The surface this nanobody covers is mostly loop: an acidic, proline-rich stretch and a neighbouring patch bearing phenylalanines. It belongs to a MaoC family dehydratase N-terminal domain-containing protein from Hyphomicrobiales. All structures and binding outcomes here are computed, not measured.

Target sequence: MDSVAERYAEEQRSRYRGAVTERVEAGRVRDYLLALESDLTDPSEPVPPLFLLSLGRNRRPHLNRLPGGTVNASDEFEFFGDVFIGEDITVKTELRSVEKKAGSSRDLYLITAEKLYHNAAGELVARRINSILRWD

Starting nanobody: QVQLVESGGGLVQAGGSLRLSCAASGSSFSLYHMGWYRQAPGKQREVVATSTPSGSTYYADSVKGRFTISRDNDKNTVDLQMNNLKPEDTADYYCRAARWSSSGDRLDYWGQGTQVTVSS

The predicted pose of the binder on its target:
């Protein structure tokens, strides 16, 4: 059996793997813009890129039952193409790494996950790399 | 930087036709969401017709079936064919180029406009 850190990484990988397809809905885009004190005046405009982060929310609620806590460590976003209301966006999530923090007196793990956002034509339109610190 | 110059406006009788043209200068025209917008005196600017980089189109309900947008990525132009014109189509017509940069910044450019007057 490999190290405890490697075993933990394998368990986390299955919990972070997933894909979901969501349609970019005008009402959700309008709500997003209203929260920024703006309005949807032209429904044909490309959506603000950060709206895409609202897509592909956790579809694996069993992860909510894990003991311990988490805090965000980093979040990186990259955008490669415009997205429009009415498009179907597929969000694929995968675990990139799990790293045990050196020198910690408790079990702390830096978990890095990647989300890839593809349009219906299969083109990559956005990428998010997010890291959290988790402890039990 | 993108510069947009509209042409083709003028006076036309109701039921007539006009073709507006927008010539774009600058880089990466094919990446921009292109559109025609209009503003009548005392009113807010409104979308008329738009064309995505992939060629999908949108039309305001008030112009569907009468107006056609077309773009030419080789010539850096976007045109609006306006048929069966009505007095309520009277407005200043503006060309727009918009997209989001890879860092999430808005890139948004407007032309100076061309006047369309439709007499009854």
């Amino acid at each position: 059996m490999d190290s405890v850190a490697e075993r933990y990484a394998e368990e986390q990988r299955s919990r972070y793997r997933g894909a979901v397809t969501e349609r970019v809905e005008a009402g959700r885009v309008r709500d997003y813009l209203l929260a920024l004190e703006s309005d949807l005046t032209d429904p044909s405009e490309p959506v603000p890129p950060l709206f895409l982060l609202s897509l592909g929310r956790n579809r694996r609620p069993h992860l909510n039952r894990l003991p311990g806590g988490t805090v965000n460590a980093s979040d990186e976003f990259e955008f490669f193409g415009d997205v429009f209301i009415g498009e179907d966006i597929t969000v694929k999530t995968e675990l990139r790494s799990v790293e045990k923090k050196a020198g910690s007196s408790r079990d702390l793990y830096l978990i890095t996950a990647e989300k890839l956002y593809h349009n219906a034509a299969g083109e990559l339109v956005a990428r998010r790399i997010n890291s959290i610190l988790r402890w039990d | 930087q993108v510069q947009l110059v509209e042409s083709g406006g003028g006076l036309v009788q109701a039921g007539g036709s006009l073709r507006l043209s927008c010539a774009a200068s600058g880089s990466s025209f094919s990446l921009y969401h292109m559109g025609w917008y209009r503003q009548a005196p005392g009113k807010q600017r409104e979308v008329v017709a738009t064309s995505t980089p992939s060629g999908s189109t949108y039309y305001a309900d008030s112009v569907k079936g009468r107006f056609t947008i077309s773009r030419d990525n080789d010539k850096n132009t976007v045109d609006l064919q306006m048929n069966n014109l009505k007095p309520e189509d009277t407005a200043d017509y503006y060309c727009r180029a918009a997209r989001w940069s890879s860092s999430g910044d808005r890139l948004d450019y407007w032309g100076q406009g061309t006047q369309v007057t439709v007499s009854s």

Residues are numbered sequentially along each chain, not by an antibody scheme. At the start, the binder's Tyr37, Thr50 and Tyr58 meet the target loop from Asp42 to Ser44, and its Arg96 and Arg106 form salt bridges with target Glu45. Binder Trp100 lies along target Pro46 to Pro49, while binder His33, Thr52 and Pro53 gather around target Phe84. Each round mutates the template, meaning the best design so far.

The first round applies Y58R and S102W, yielding a far looser predicted binder. In the template, Tyr58 of CDR2 rests against target Pro43 and Ser44, and Ser102 of CDR3 shares a backbone hydrogen bond with target Phe79. The variant cannot be placed reliably on the target, so whether the new charge or the new bulk is responsible is unknown. Neither mutation is kept.

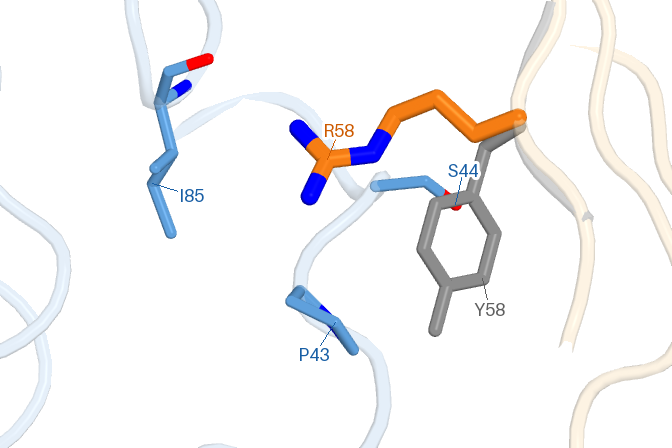
Y58R laid onto the template's pose near target Pro43, Ser44 and Ile85, with the old side chain gray, the new one orange and target residues blue. Only one of the repeated predictions is pictured each time, with dashes for its possible hydrogen bonds; the text goes by what most predictions agree on, which may be fewer bonds.

Introduced into CDR1, H33A improves the predicted affinity. His33 hydrogen-bonds to the backbone of target Ser44 and touches Ser44, Glu45, Pro46 and Phe84; alanine retains only Phe84. Binder Val47 also loses its contact with target Asp42, and binder Ser102 its hydrogen bond to target Phe79. Lost contacts do not explain a gain, but the histidine ring may crowd the target loop. H33A joins the template.

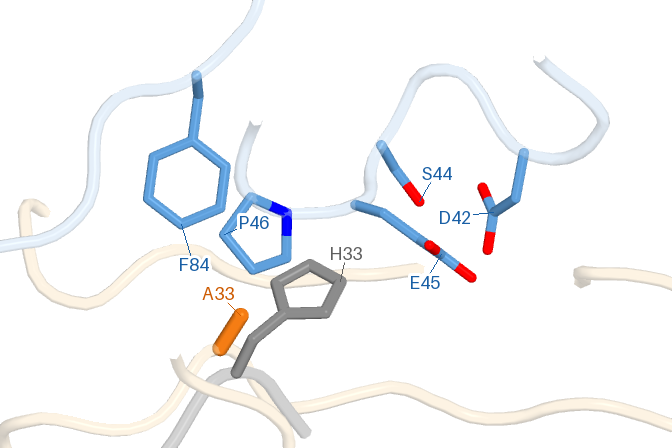
H33A with target Asp42, Ser44, Glu45, Pro46 and Phe84.

For the variant with R99Q and W100M in CDR3, the interface is predicted to bind far worse. Arg99 only grazes the target, and glutamine makes no lasting contact. Trp100, however, hydrogen-bonds to the backbone of target Pro46 and Val47, covers Pro46 through Pro49 and Phe79, and bonds to Asp82 through its own backbone. The variant sits differently, with Met100 against target Tyr32, Leu53 and Ser54. Flat aromatic rings stack well on prolines, so losing the indole is the likelier cause, though it is not isolated.

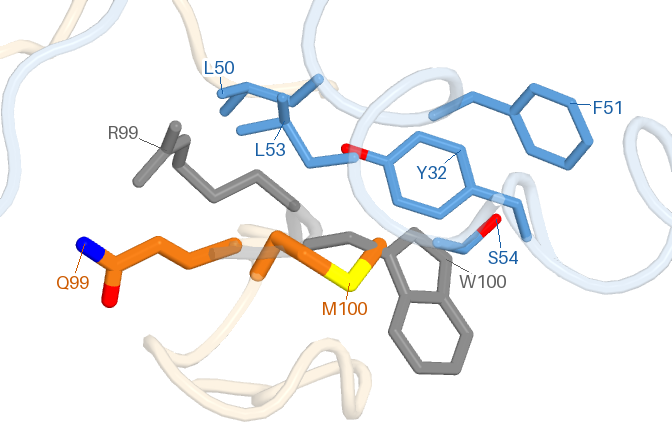
R99Q and W100M, with the template laid onto the variant's pose, near target Tyr32, Leu53 and Ser54.

The predicted effect of S102D with R106I is a large reduction in binding. In CDR3, Ser102 now only brushes target Phe79, whereas Arg106 pairs with target Glu45. No dependable pose emerges. The mutations add a negative charge and remove a positive one, both plausibly unwelcome at an acidic surface.

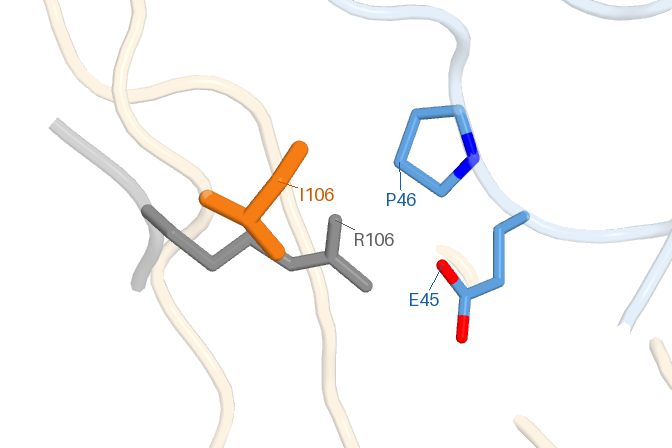
R106I laid onto the template's pose beside target Glu45 and Pro46.

Versus the template, Y58T with S101T is expected to bind far worse. Binder position 101 skims target Phe79 as either serine or threonine. The visible difference is at binder position 58, where threonine fails to hold the tyrosine's contacts with target Pro43 and Ser44. This suggests that the ring's reach matters, although the two mutations are not separated.

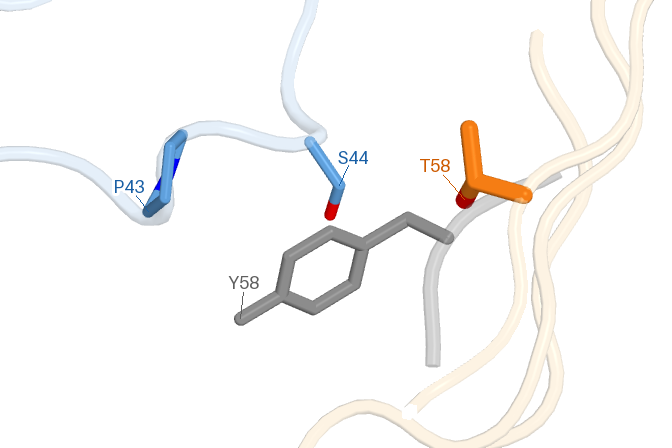
Y58T with target Pro43 and Ser44.

T50V and S102N together yield a much looser binder in the model. In CDR2, valine touches target Ser44 as threonine does, but lacks a hydroxyl to offer it. Binder Asn102 makes only glancing contact with target Phe79 and Phe80. Elsewhere, target Asp42 loses its hydrogen bond and packing with binder Tyr37 and its salt bridge with binder Arg96. Modest substitutions can apparently unsettle polar contacts beyond their own positions.

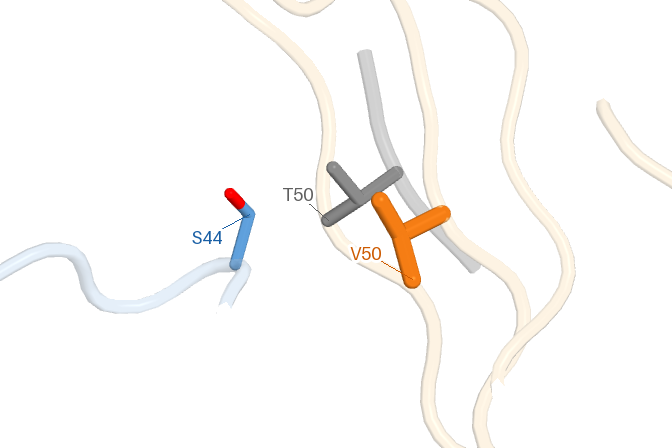
T50V with target Ser44.

Introduced alone, R106L severely compromises the predicted affinity. Leucine cannot replace the arginine's salt bridge to target Glu45, and the binder finds no convincing placement. With no second mutation involved, this round points more directly to a need for positive charge at this CDR3 position.

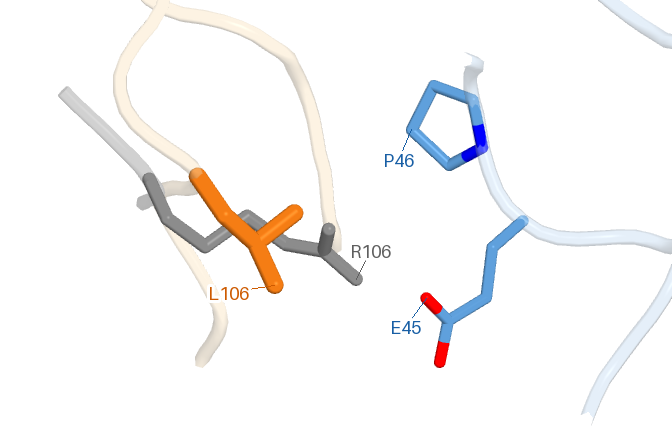
R106L laid onto the template's pose beside target Glu45 and Pro46.

For the L31Q variant, the modelled interface binds about as well as before. Leucine and glutamine alike only just reach target Asp82 from CDR1, which probably explains why trading a greasy side chain for a polar one matters so little. The template keeps Leu31.

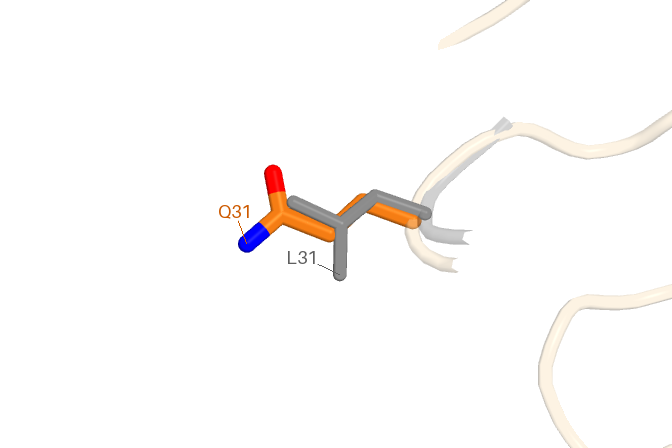
L31Q, with no target residue close enough to be drawn.

The effect of L31Q combined with T50Q is a large drop in predicted binding. Binder Gln31 remains peripheral, while Gln50 keeps the contact with target Ser44 and adds a hydrogen bond to its backbone. Since L31Q alone is neutral, T50Q is the probable cause. The contacts do not show why; perhaps the longer side chain fits poorly despite its hydrogen bond.

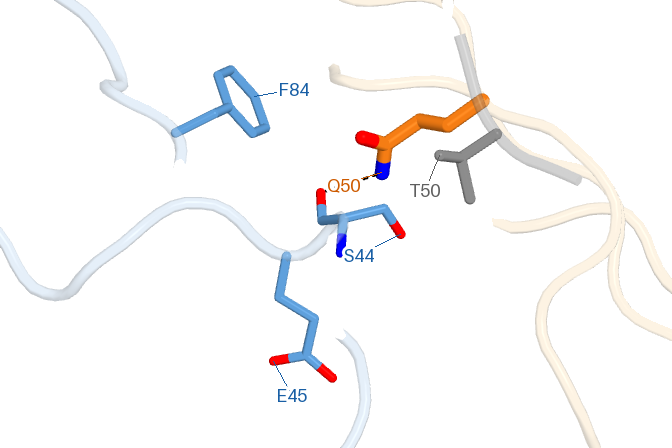
T50Q with target Ser44, Glu45 and Phe84.

Compared with the template, R96F is predicted to bind far worse. Arg96 of CDR3 forms salt bridges with both Asp42 and Glu45 of the target and also lies against Glu45. With phenylalanine, the binding geometry becomes uncertain, presumably because a neutral ring cannot satisfy those carboxylates.

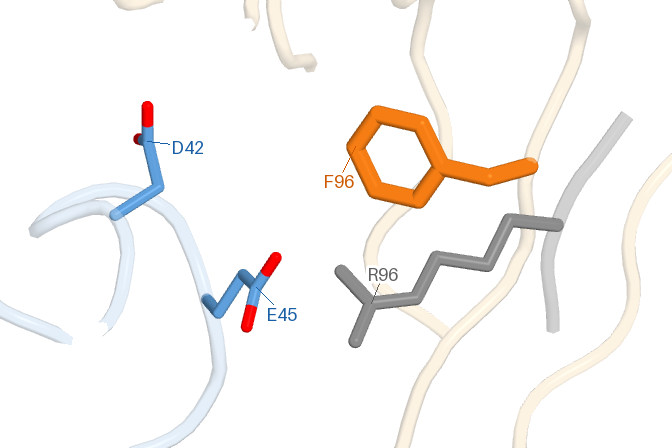
R96F with target Asp42 and Glu45.

Y58F yields a binder computed to be roughly equivalent to the template. Phenylalanine stays against target Ser44, although the contact with Pro43 drops away. Set beside the arginine and threonine variants, this suggests that the ring matters more than its hydroxyl. Tyr58 stays in the template.

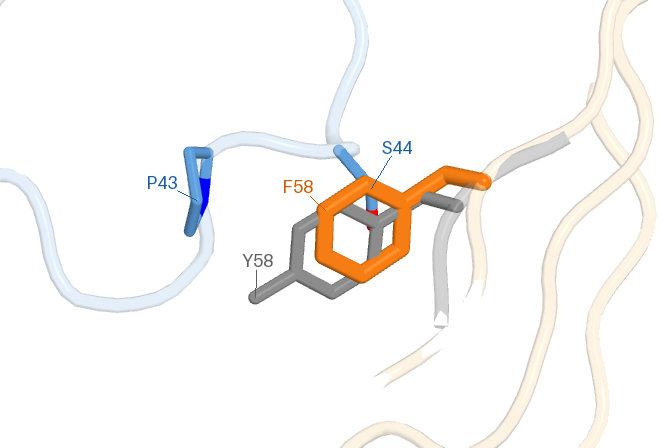
Y58F with target Pro43 and Ser44.

Introduced together, T50K and R106K give a sharply reduced predicted affinity. The template's Thr50 sits against target Ser44 and its Arg106 pairs with target Glu45, but the variant has no trustworthy pose to compare. Lysine preserves the charge at 106, whereas at 50 it puts a long, charged chain in place of a small one, making T50K the stronger suspect.

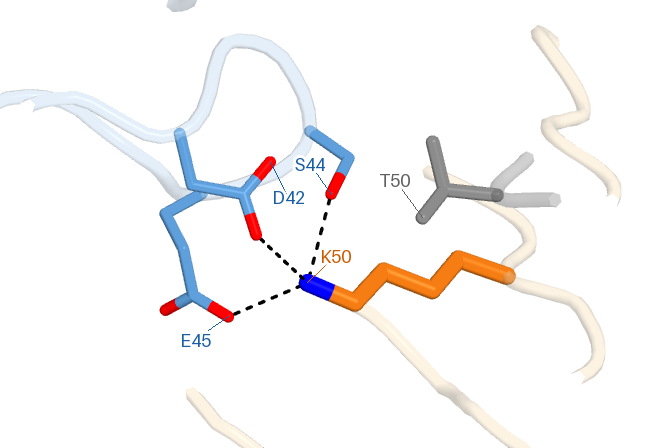
T50K with target Asp42, Ser44 and Glu45.

For the W100M and S101Y variant, predicted binding is far worse. The mutations remove the indole that spans target Pro46 to Pro49 and add a ring where binder Ser101 scarcely meets target Phe79. The complex is left poorly defined, so an aromatic residue next door does not appear to substitute for the tryptophan.

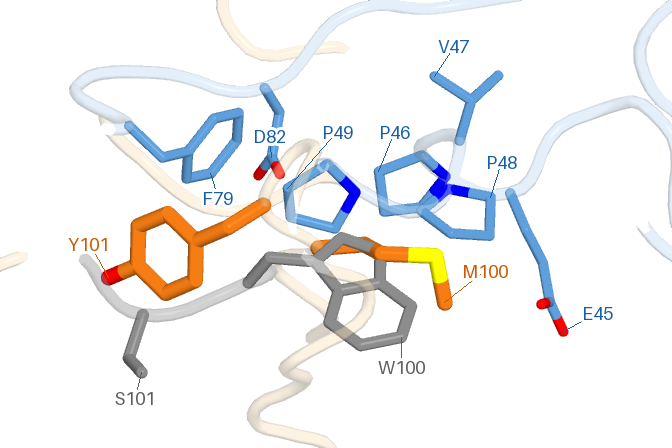
W100M and S101Y laid onto the template's pose near target Glu45 to Pro49, Phe79 and Asp82.

The predicted effect of A98V with R106K, both in CDR3, is an improvement. Ala98 hardly reaches target Pro46 and Asp82, whereas valine settles against the nonpolar ring of Pro46. Lys106 maintains the salt bridge to target Glu45. The added packing is a reasonable explanation, but neither mutation is tested alone. Lysine's acceptability here also strengthens the earlier suspicion of T50K. A98V and R106K both enter the template.

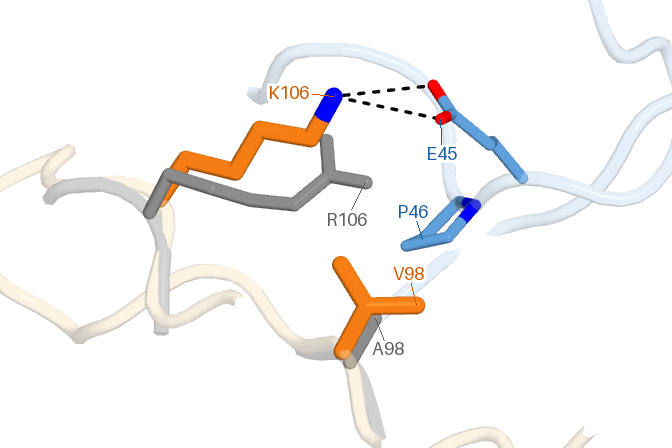
A98V and R106K with target Glu45 and Pro46.

Versus this template, V98G with S102G is expected to bind far worse. Binder Gly98 gives up the close fit against target Pro46, while position 102 remains in faint contact with target Phe79. Lost packing may be compounded by flexibility, since glycines make a loop more costly to order on binding. Neither is kept.

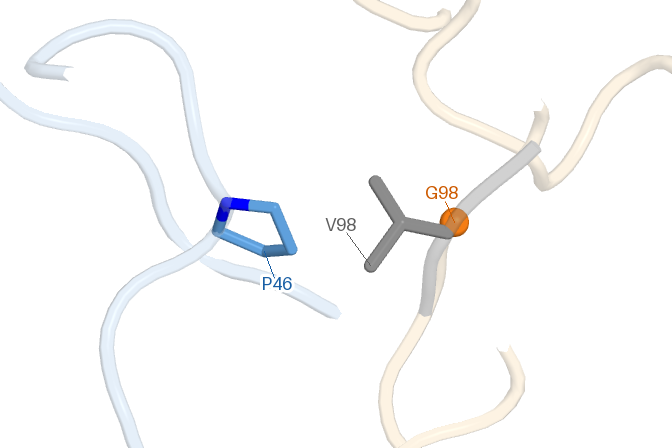
V98G with target Pro46.

The best design carries H33A, A98V and R106K. It is predicted to bind far better than the starting nanobody, with a confidently modelled interface.

Final sequence: QVQLVESGGGLVQAGGSLRLSCAASGSSFSLYAMGWYRQAPGKQREVVATSTPSGSTYYADSVKGRFTISRDNDKNTVDLQMNNLKPEDTADYYCRAVRWSSSGDKLDYWGQGTQVTVSS

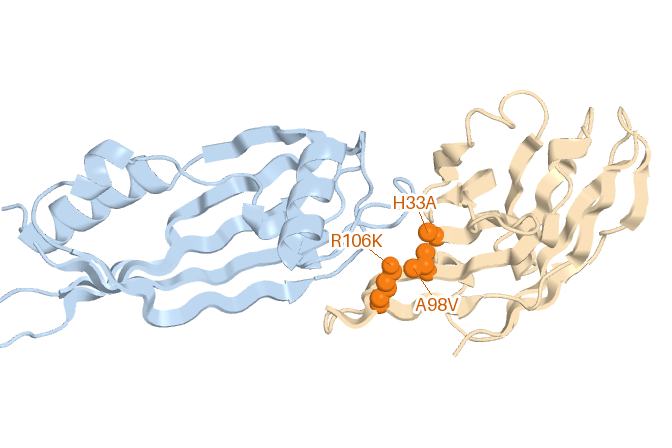
The whole final complex, with the target pale blue, the binder pale orange and the side chains changed by H33A, A98V and R106K as orange spheres.

Against this target, the predictions favor positive charge facing the acidic loop: arginine at binder position 96 for target Asp42 and Glu45, and lysine or arginine at 106 for Glu45. Binder Tyr37 adds a hydrogen bond to Asp42. For the target's prolines and Ser44, they favor tryptophan at binder position 100, a compact hydrophobe such as valine at 98, an aromatic ring at 58 and threonine at 50. Near target Phe84, alanine is preferred to histidine at binder position 33, while position 31 tolerates leucine or glutamine. They argue against hydrophobic replacements for the salt bridges, longer side chains at 50, loss of the rings at 58 and 100, and paired glycines at 98 and 102.